# Designing a minibinder against NADH-quinone oxidoreductase

The target is NADH-quinone oxidoreductase from the Terrabacteria group.

Target sequence: MTASELIEQIQAQYGGELTEANASSEVEVWVGVPAVDVQKMAQYIVDSWAPVHLSTITGNDRGAHIDIIYHFVADGVSLNLRAAVDKAVDAIDTITPIVPAAIMYEREITDMFGVTISGHPDPRRLVLPEDWPEGDYPLRRDDSGAEEGEEKNG

Starting binder sequence: SSEAIEPVRRIFEYNLERLMEKLRERLKKASPDDKERRERLRELMEFLKEFYKQRFEGAVFAIIREEQ

The predicted pose of the binder on its target:
């Protein structure tokens, strides 16, 4: 299946609900959903393509919101699911019931960005020390320095 | 292919560079007299470099395996 075919299939199923849909190349797809829809989209991805693998989860603080990116691989195509978490909400549902492999990647996101992973089966620090200051998230942007570090992520 | 790896590589490199910059700032602000805190920060920096290097290598392996 090509990236174009994958994108067409997702758009046919969810077109009005997607915040982003593009094929950057023959092997790279980006789809975006509101954070509240992440479980539904993760379920659709794992039901629609077999085998599918979650290679990692990354984050990017954009100032007013934090993008959480689920890097799926399906049939040799990189399928990158982007969910934007509004900092006013600061939470997103765990996908571990759908993708058990997400369990540690989600803890890393909380360590670095401070986003709550709602319903996570083991919500404790993974990489930061126990005595690391509460409320201190190294990759979370300070609003007073909003342009810091976000530029040229690409 | 190397093209399929690019989104992960780009984000990992950016995030790791930002993480090291933030931790170096913490190290510079730590009191010179607090040698234990400074050493723990250096140890954390080295641990996170290796942790994210291994995380990135695992993600690359998964992508390459799916292409085969």
């Amino acid at each position: 299946m090509t990236a174009s075919e994958l994108i067409e299939q997702i758009q046919a199923q969810y077109g009005g609900e997607l915040t982003e849909a593009n094929a950057s190349s023959e092997v790279e797809v980006w789809v975006g959903v509101p954070a509240v829809d992440v479980q539904k989209m993760a379920q659709y991805i794992v039901d629609s393509w077999a085998p599918v693998h979650l290679s990692t989860i990354t984050g990017n603080d954009r100032g007013a919101h934090i993008d959480i990116i689920y890097h799926f691989v399906a049939d040799g195509v990189s399928l990158n699911l982007r969910a934007a978490v509004d900092k006013a909400v600061d939470a997103i549902d765990t996908i571990t019931p759908i993708v058990p492999a997400a369990i540690m990647y989600e803890r890393e996101i909380t360590d670095m960005f401070g986003v709550t992973i709602s319903g996570h089966p083991d919500p404790r620090r993974l990489v930061l020390p126990e005595d690391w200051p509460e409320g201190d998230y190294p990759l979370r942007r300070d609003d007073s320095g909003a342009e810091e570090g976000e530029e040229k992520n690409g | 292919s190397s093209e399929a790896i690019e989104p992960v590589r780009r984000i990992f490199e950016y995030n790791l560079e930002r993480l090291m910059e933030k931790l170096r700032e913490r190290l510079k602000k730590a009191s010179p007299d607090d040698k234990e805190r400074r050493e723990r920060l250096r140890e954390l920096m080295e641990f996170l470099k290796e942790f994210y290097k291994q995380r990135f290598e695992g993600a690359v392996f998964a992508i390459i395996r799916e292409e085969q």

All structures and binding outcomes here are predictions from a computer model, not measurements.

1. The starting binder is the first reference, the design against which a trial is compared. On its second helix, glutamate 66 changes to threonine and glutamate 67 to glutamine. Glu66 rests against target Val73, while Glu67 only grazes target Gly76. The pair is predicted to be tolerated, and the reference stays. Thr66 touches target His53 and Val73 and hydrogen bonds to the backbone of Gly76, which Gln67 also contacts. These added contacts bring no evident advantage.

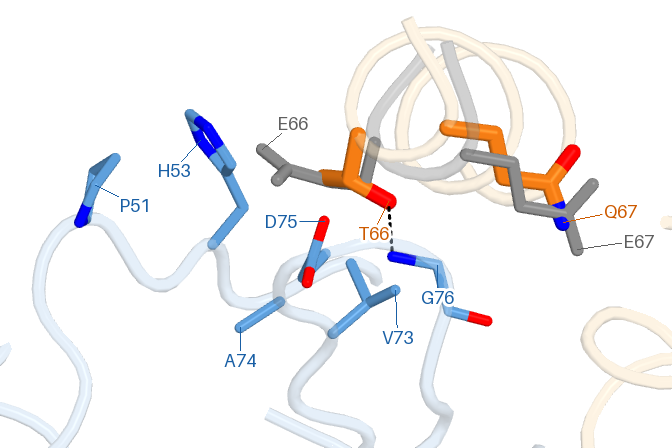
Glutamate 66 to threonine and glutamate 67 to glutamine, with old side chains gray, new ones orange, and target residues, including His53, Val73 and Gly76, blue. In every panel, a dashed line is a polar contact in that particular model; the text goes by what most predictions agree on, which may be fewer bonds.

2. Leucine 48, which lies against target Val127, changes to valine, and glutamate 67, near target Gly76, to alanine. Predicted binding is about the same, so neither is kept. The shorter Val48 scarcely reaches Val127, and Ala67 has no lasting contact. Binder Phe47 and Phe51 also cover Val127, which may explain why a smaller hydrophobic residue suffices.

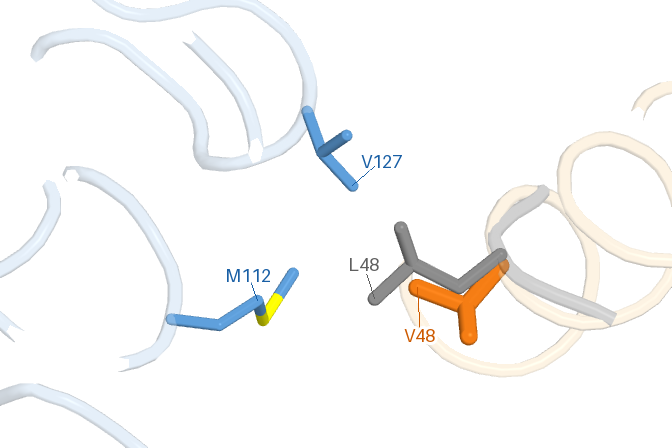
Leucine 48 to valine, beside target Met112 and Val127.

3. Phenylalanine 12 changes to histidine and isoleucine 63 to arginine. Phe12, on the first helix, sits on target strand residues Thr56 and Thr58; Ile63, on the second, meets target Val73. This design is predicted to bind far worse. His12 makes no steady contact, and Arg63 leaves Val73 for a hydrogen bond to target Ser78. Losing hydrophobic packing at both sites is a likely cause, though their shares cannot be separated.

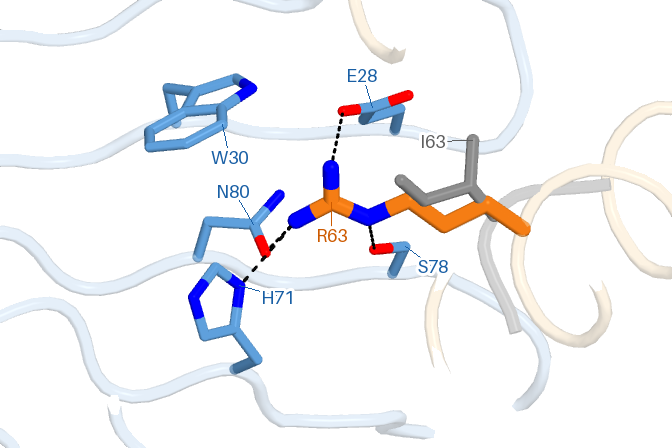
Isoleucine 63 to arginine near target His71, Ser78 and Asn80, with the old binder overlaid on the new pose.

4. On the first helix, alanine 4 changes to leucine and tyrosine 14 to lysine. Ala4 contacts target Val27, and Tyr14 brushes target Asn60. The changes are predicted to be tolerated and are not carried forward. Leu4 reaches target Val77 as well as Val27, while Lys14 remains marginal. Extra hydrophobic contact at this end of the helix seems to offer little.

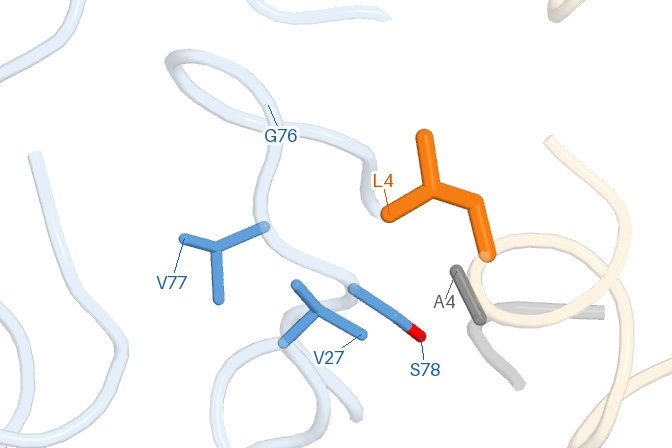
Alanine 4 to leucine, with target Val27 and Val77.

5. Glutamate 66, next to target Val73, changes to asparagine alone. Predicted binding is essentially unchanged, and the reference stands. Asn66 keeps that contact and hydrogen bonds to the backbone of target Asp75 and Gly76. The negative charge appears dispensable, and the new bonds may merely replace bonds to water.

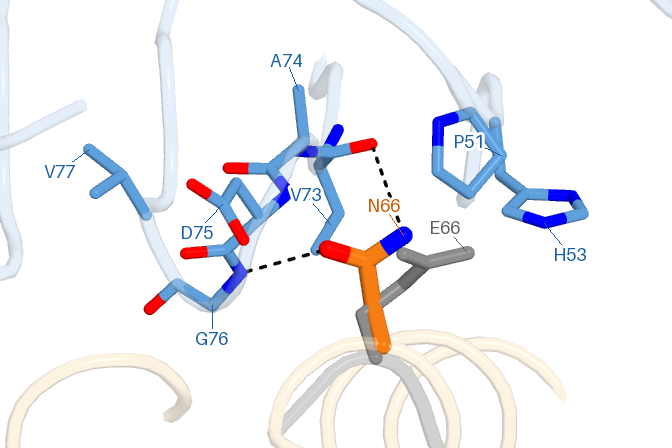
Glutamate 66 to asparagine, among target Val73, Asp75 and Gly76.

6. Isoleucine 11, which leans on target Thr58, changes to valine, and tyrosine 14, at the edge of target Asn60, to threonine. The pair is predicted to diminish binding. Val11 touches target Thr58 and His71, but Thr14 has no stable partner. Elsewhere, the losses include binder Phe12 against target Thr58 and binder Pro7 against target Trp30. Looser packing may be responsible, as may the modest helix-forming tendency of valine and threonine.

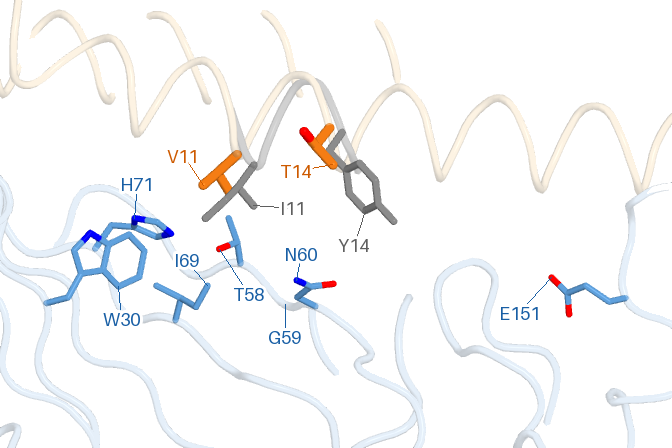
Isoleucine 11 to valine and tyrosine 14 to threonine, near target Thr58, Asn60 and His71.

7. Alanine 4 changes to tyrosine and glutamate 66 to glutamine. The original residues touch target Val27 and Val73, respectively. The design is predicted to bind more weakly. Both contacts survive, and Gln66 adds a hydrogen bond to the backbone of target Pro51, while binder Ala59 loses target Thr56. The contacts do not clearly explain the decline.

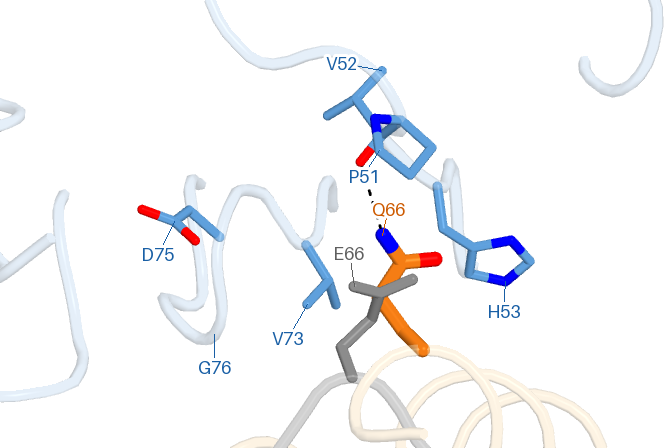
Glutamate 66 to glutamine, with target Pro51, His53 and Val73.

8. Leucine 44, on the second helix against target loop residues Pro129 and Trp132, changes to tryptophan. This is predicted to be tolerated, without displacing the reference. Trp44 keeps both partners and hydrogen bonds to target Asp131. However, binder Arg26 no longer lies against Trp132, and binder Leu19 leaves target Met112, so gains and losses may cancel.

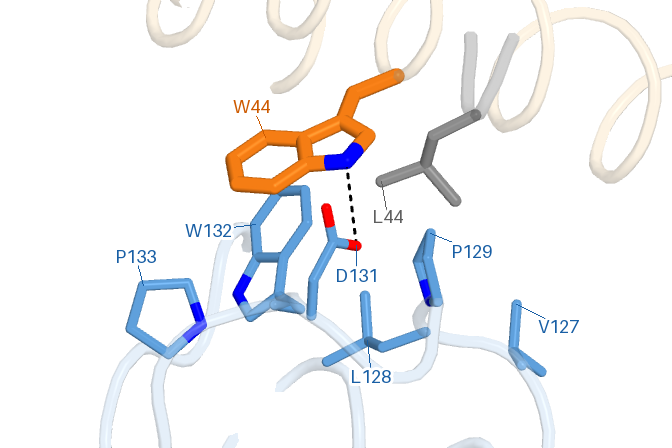
Leucine 44 to tryptophan, beside target Pro129, Asp131 and Trp132.

9. Leucine 19 changes to phenylalanine and glutamate 66 to lysine. Leu19, on the first helix, contacts target Met112 and Pro138; Glu66 contacts target Val73. The combination is predicted to be severely damaging. Phe19 adds target Leu139 to its partners, Lys66 trades Val73 for target His53, and binder Ala59 loses target Thr56. The ring may crowd its site, or the reversed charge may be unfavorable; neither change is tested alone.

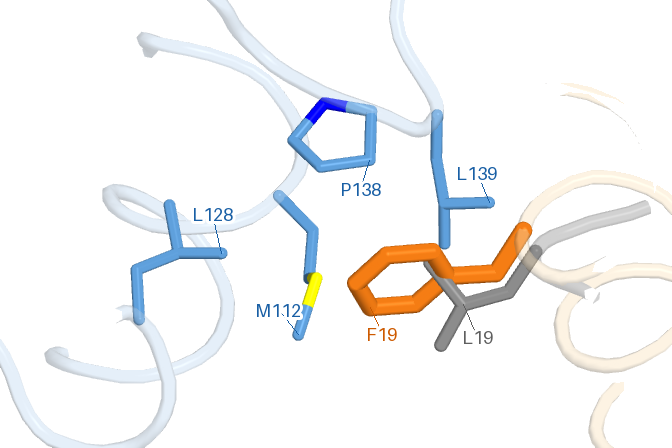
Leucine 19 to phenylalanine, among target Met112, Pro138 and Leu139.

10. Alanine 4, against target Val27, changes to glycine, and arginine 55 to glutamine. Arg55, on the second helix, lies along target Tyr105 and forms a salt bridge with target Glu108. The result is predicted to bind worse. Gln55 retains Tyr105 and hydrogen bonds to target Thr56 and Glu108, while Gly4 hardly reaches the target. Neutral hydrogen bonds may not replace the charge pair, and glycine may also loosen the first helix.

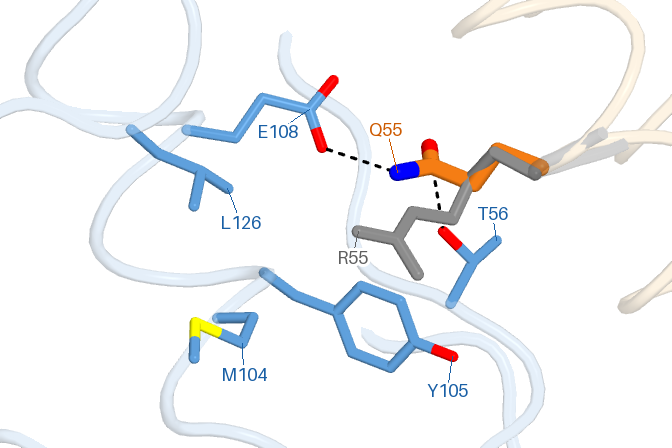
Arginine 55 to glutamine, with target Thr56, Tyr105 and Glu108.

11. On the second helix, alanine 59 changes to glycine and isoleucine 63 to leucine. Ala59 fits against target Ser55 and Thr56, and Ile63 against target Val73. The pair is predicted to diminish binding greatly. Leu63 still meets Val73, but Gly59 only skims Ser55, and the binder shifts. Removing alanine's methyl group plausibly costs both close fit and helix stability, although leucine's different shape could contribute.

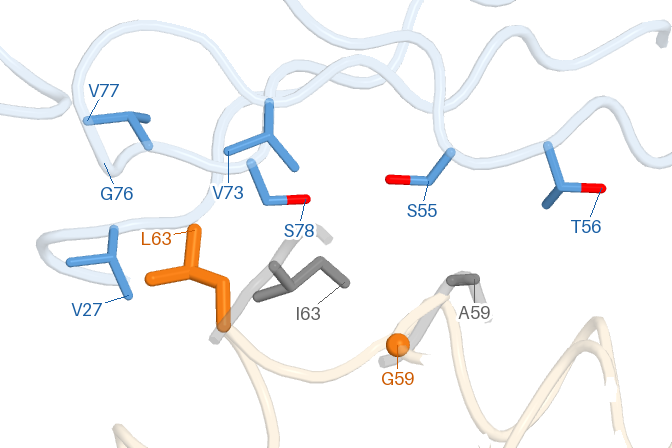
Alanine 59 to glycine and isoleucine 63 to leucine, near target Ser55, Thr56 and Val73.

12. Tyrosine 52, which reaches from the second helix to target Met112, changes to valine. The change is predicted to be tolerated and is not kept. Val52 has no steady target contact, and the binder repositions, with its Ile11 moving from target Thr58 to Asn60 and its Val8 meeting target Trp30. The ring seems dispensable, perhaps because new contacts compensate.

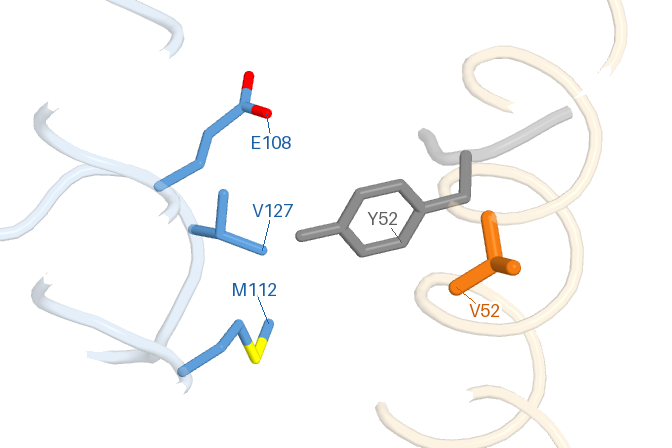
Tyrosine 52 to valine, with target Glu108, Met112 and Val127.

13. Lysine 22, on the first helix and just within reach of target Pro138, changes to tyrosine. This is predicted to boost binding, and the design becomes the reference. Tyr22 lies against target Trp132 and Pro138 and hydrogen bonds to target Asp136. As the only change, it earns the credit. Tyrosine probably suits this loop because its ring covers nonpolar tryptophan and proline surfaces while its hydroxyl can serve a polar partner.

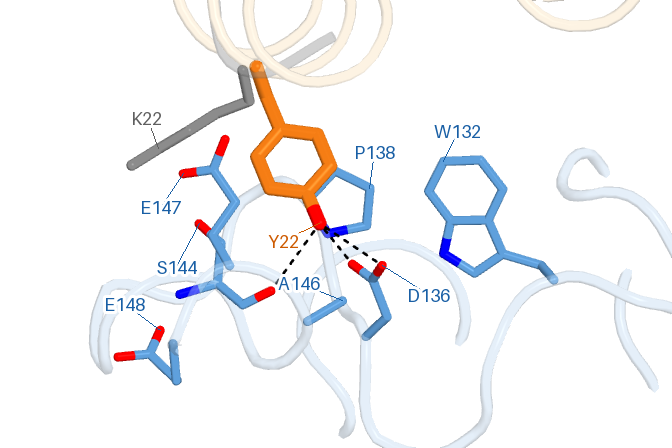
Lysine 22 to tyrosine, beside target Trp132, Asp136 and Pro138.

14. With Tyr22 in place, asparagine 15 changes to serine and leucine 48 to lysine. Asn15, on the first helix, hydrogen bonds to the backbone of target Gly59 and touches target Leu139; Leu48 now contacts target Met112 and Val127. The design is predicted to bind far more weakly. Ser15 loses both interactions, Lys48 forms a salt bridge with target Glu108, and the binder shifts. The lost backbone bond, a charge beside hydrophobic Val127, or both may outweigh the new bridge.

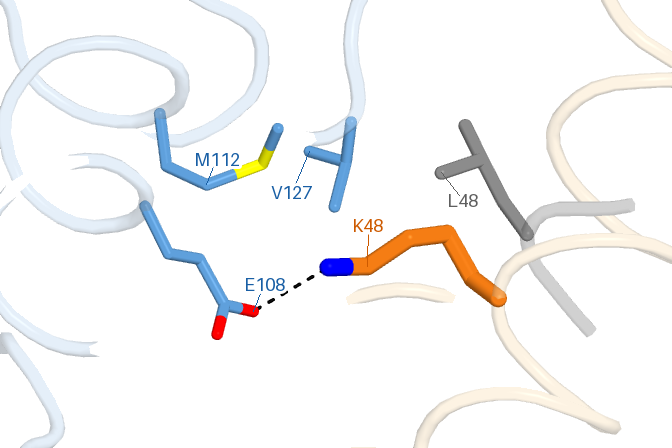
Leucine 48 to lysine, among target Glu108, Met112 and Val127.

15. Asparagine 15, the partner of target Gly59 and Leu139, changes to methionine alone. This is predicted to be damaging. Met15 contacts target Thr58 and Leu139, but its side chain cannot donate a hydrogen bond to Gly59. Serine also fails to make that bond, suggesting that the site favors asparagine's combination of reach and polarity.

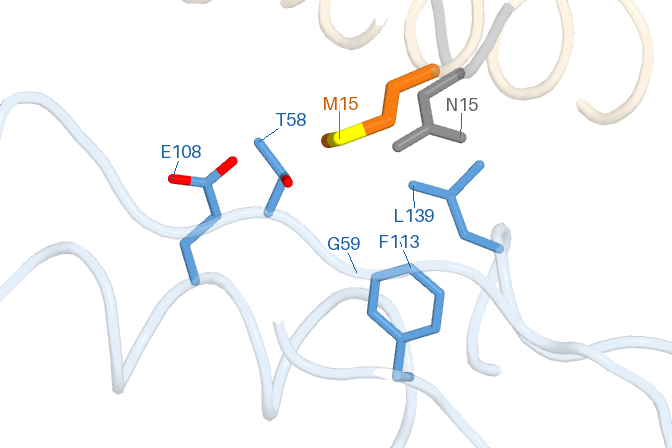
Asparagine 15 to methionine, with target Thr58, Gly59 and Leu139.

16. Glutamate 25, a first-helix residue without a steady target partner, changes to arginine, and glutamate 66, against target Val73, to asparagine. The pair is predicted to be tolerated, leaving the reference as it is. Arg25 likewise finds no partner, while Asn66 keeps Val73 and forms a backbone hydrogen bond with target Gly76. As in trials 1 and 5, bonding to this loop appears to add little.

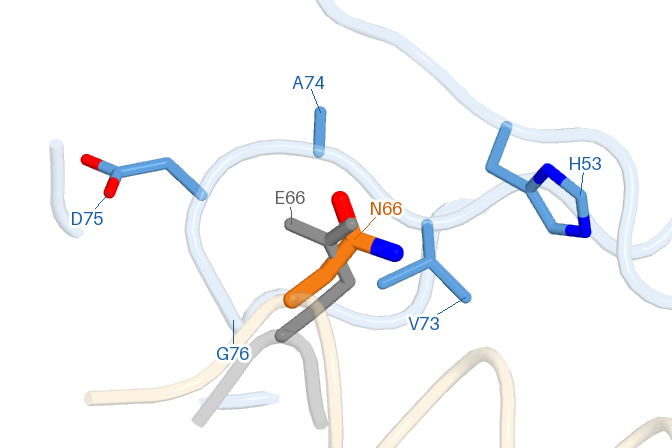
Glutamate 66 to asparagine, near target Val73 and Gly76.

17. Proline 7 changes to threonine and alanine 62 to isoleucine. Pro7, on the first helix, touches target Glu28, Trp30 and Asn80; Ala62, on the second, touches target His53. The pair is predicted to be advantageous, and both changes are kept. Thr7 stays against Trp30 and hydrogen bonds to Glu28, Ile62 meets target Ser55, and binder Glu66 gains a hydrogen bond to His53. Better polar pairing and fuller packing on the target's strands could each help, and neither change can be credited alone.

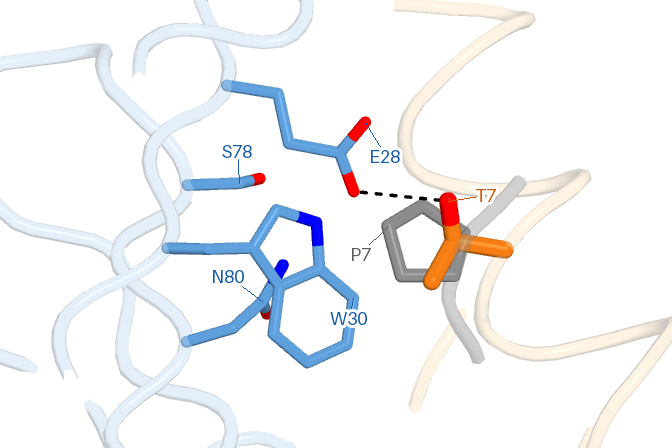
Proline 7 to threonine, beside target Glu28, Trp30 and Asn80.

The best design combines lysine 22 to tyrosine, proline 7 to threonine and alanine 62 to isoleucine. It is predicted to bind far more tightly than the starting binder, with a confidently modelled interface.

Final binder sequence: SSEAIETVRRIFEYNLERLMEYLRERLKKASPDDKERRERLRELMEFLKEFYKQRFEGAVFIIIREEQ

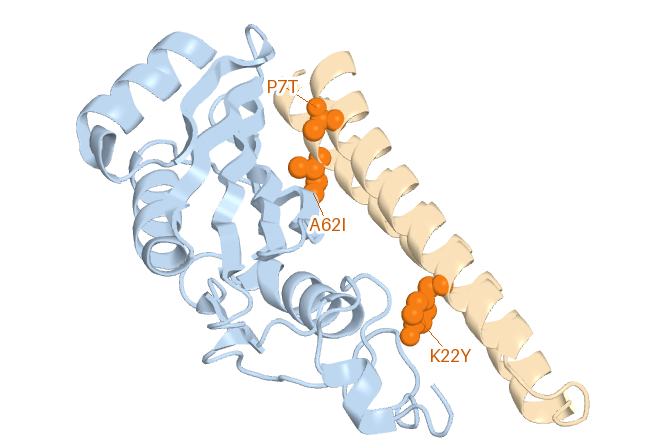
The whole final complex, with the target pale blue, the binder pale orange, and side chains that differ from the start as orange spheres.

The predictions favor a binder whose two helices cover both the target's strands and its loop from Val127 to Leu139. The clearest preferences, supported by single changes, are tyrosine at binder position 22, against target Trp132, Asp136 and Pro138, and asparagine at 15, bonding to the backbone of target Gly59.

Paired changes give less certain guidance. Along the strands, they favor binder Thr7 together with Ile62, hydrophobic Ile11, Phe12 and Ile63, and a compact alanine at 59. They also support keeping binder Leu19 against target Met112 and Pro138, a hydrophobic residue at 48 near target Val127, and positively charged Arg55 opposite target Glu108. Binder Arg26 and Arg40 form modelled salt bridges with target Asp136 and Asp131, though their importance is untested.

The predictions argue against replacing binder Asn15 and, more tentatively, against glycine within the helices, polar or charged residues at 12, 48 and 63, and extra bulk at 19. Binder positions 44, 52, 66 and 67 accept some variation without predicted gain, so an added contact is not enough reason to keep a change.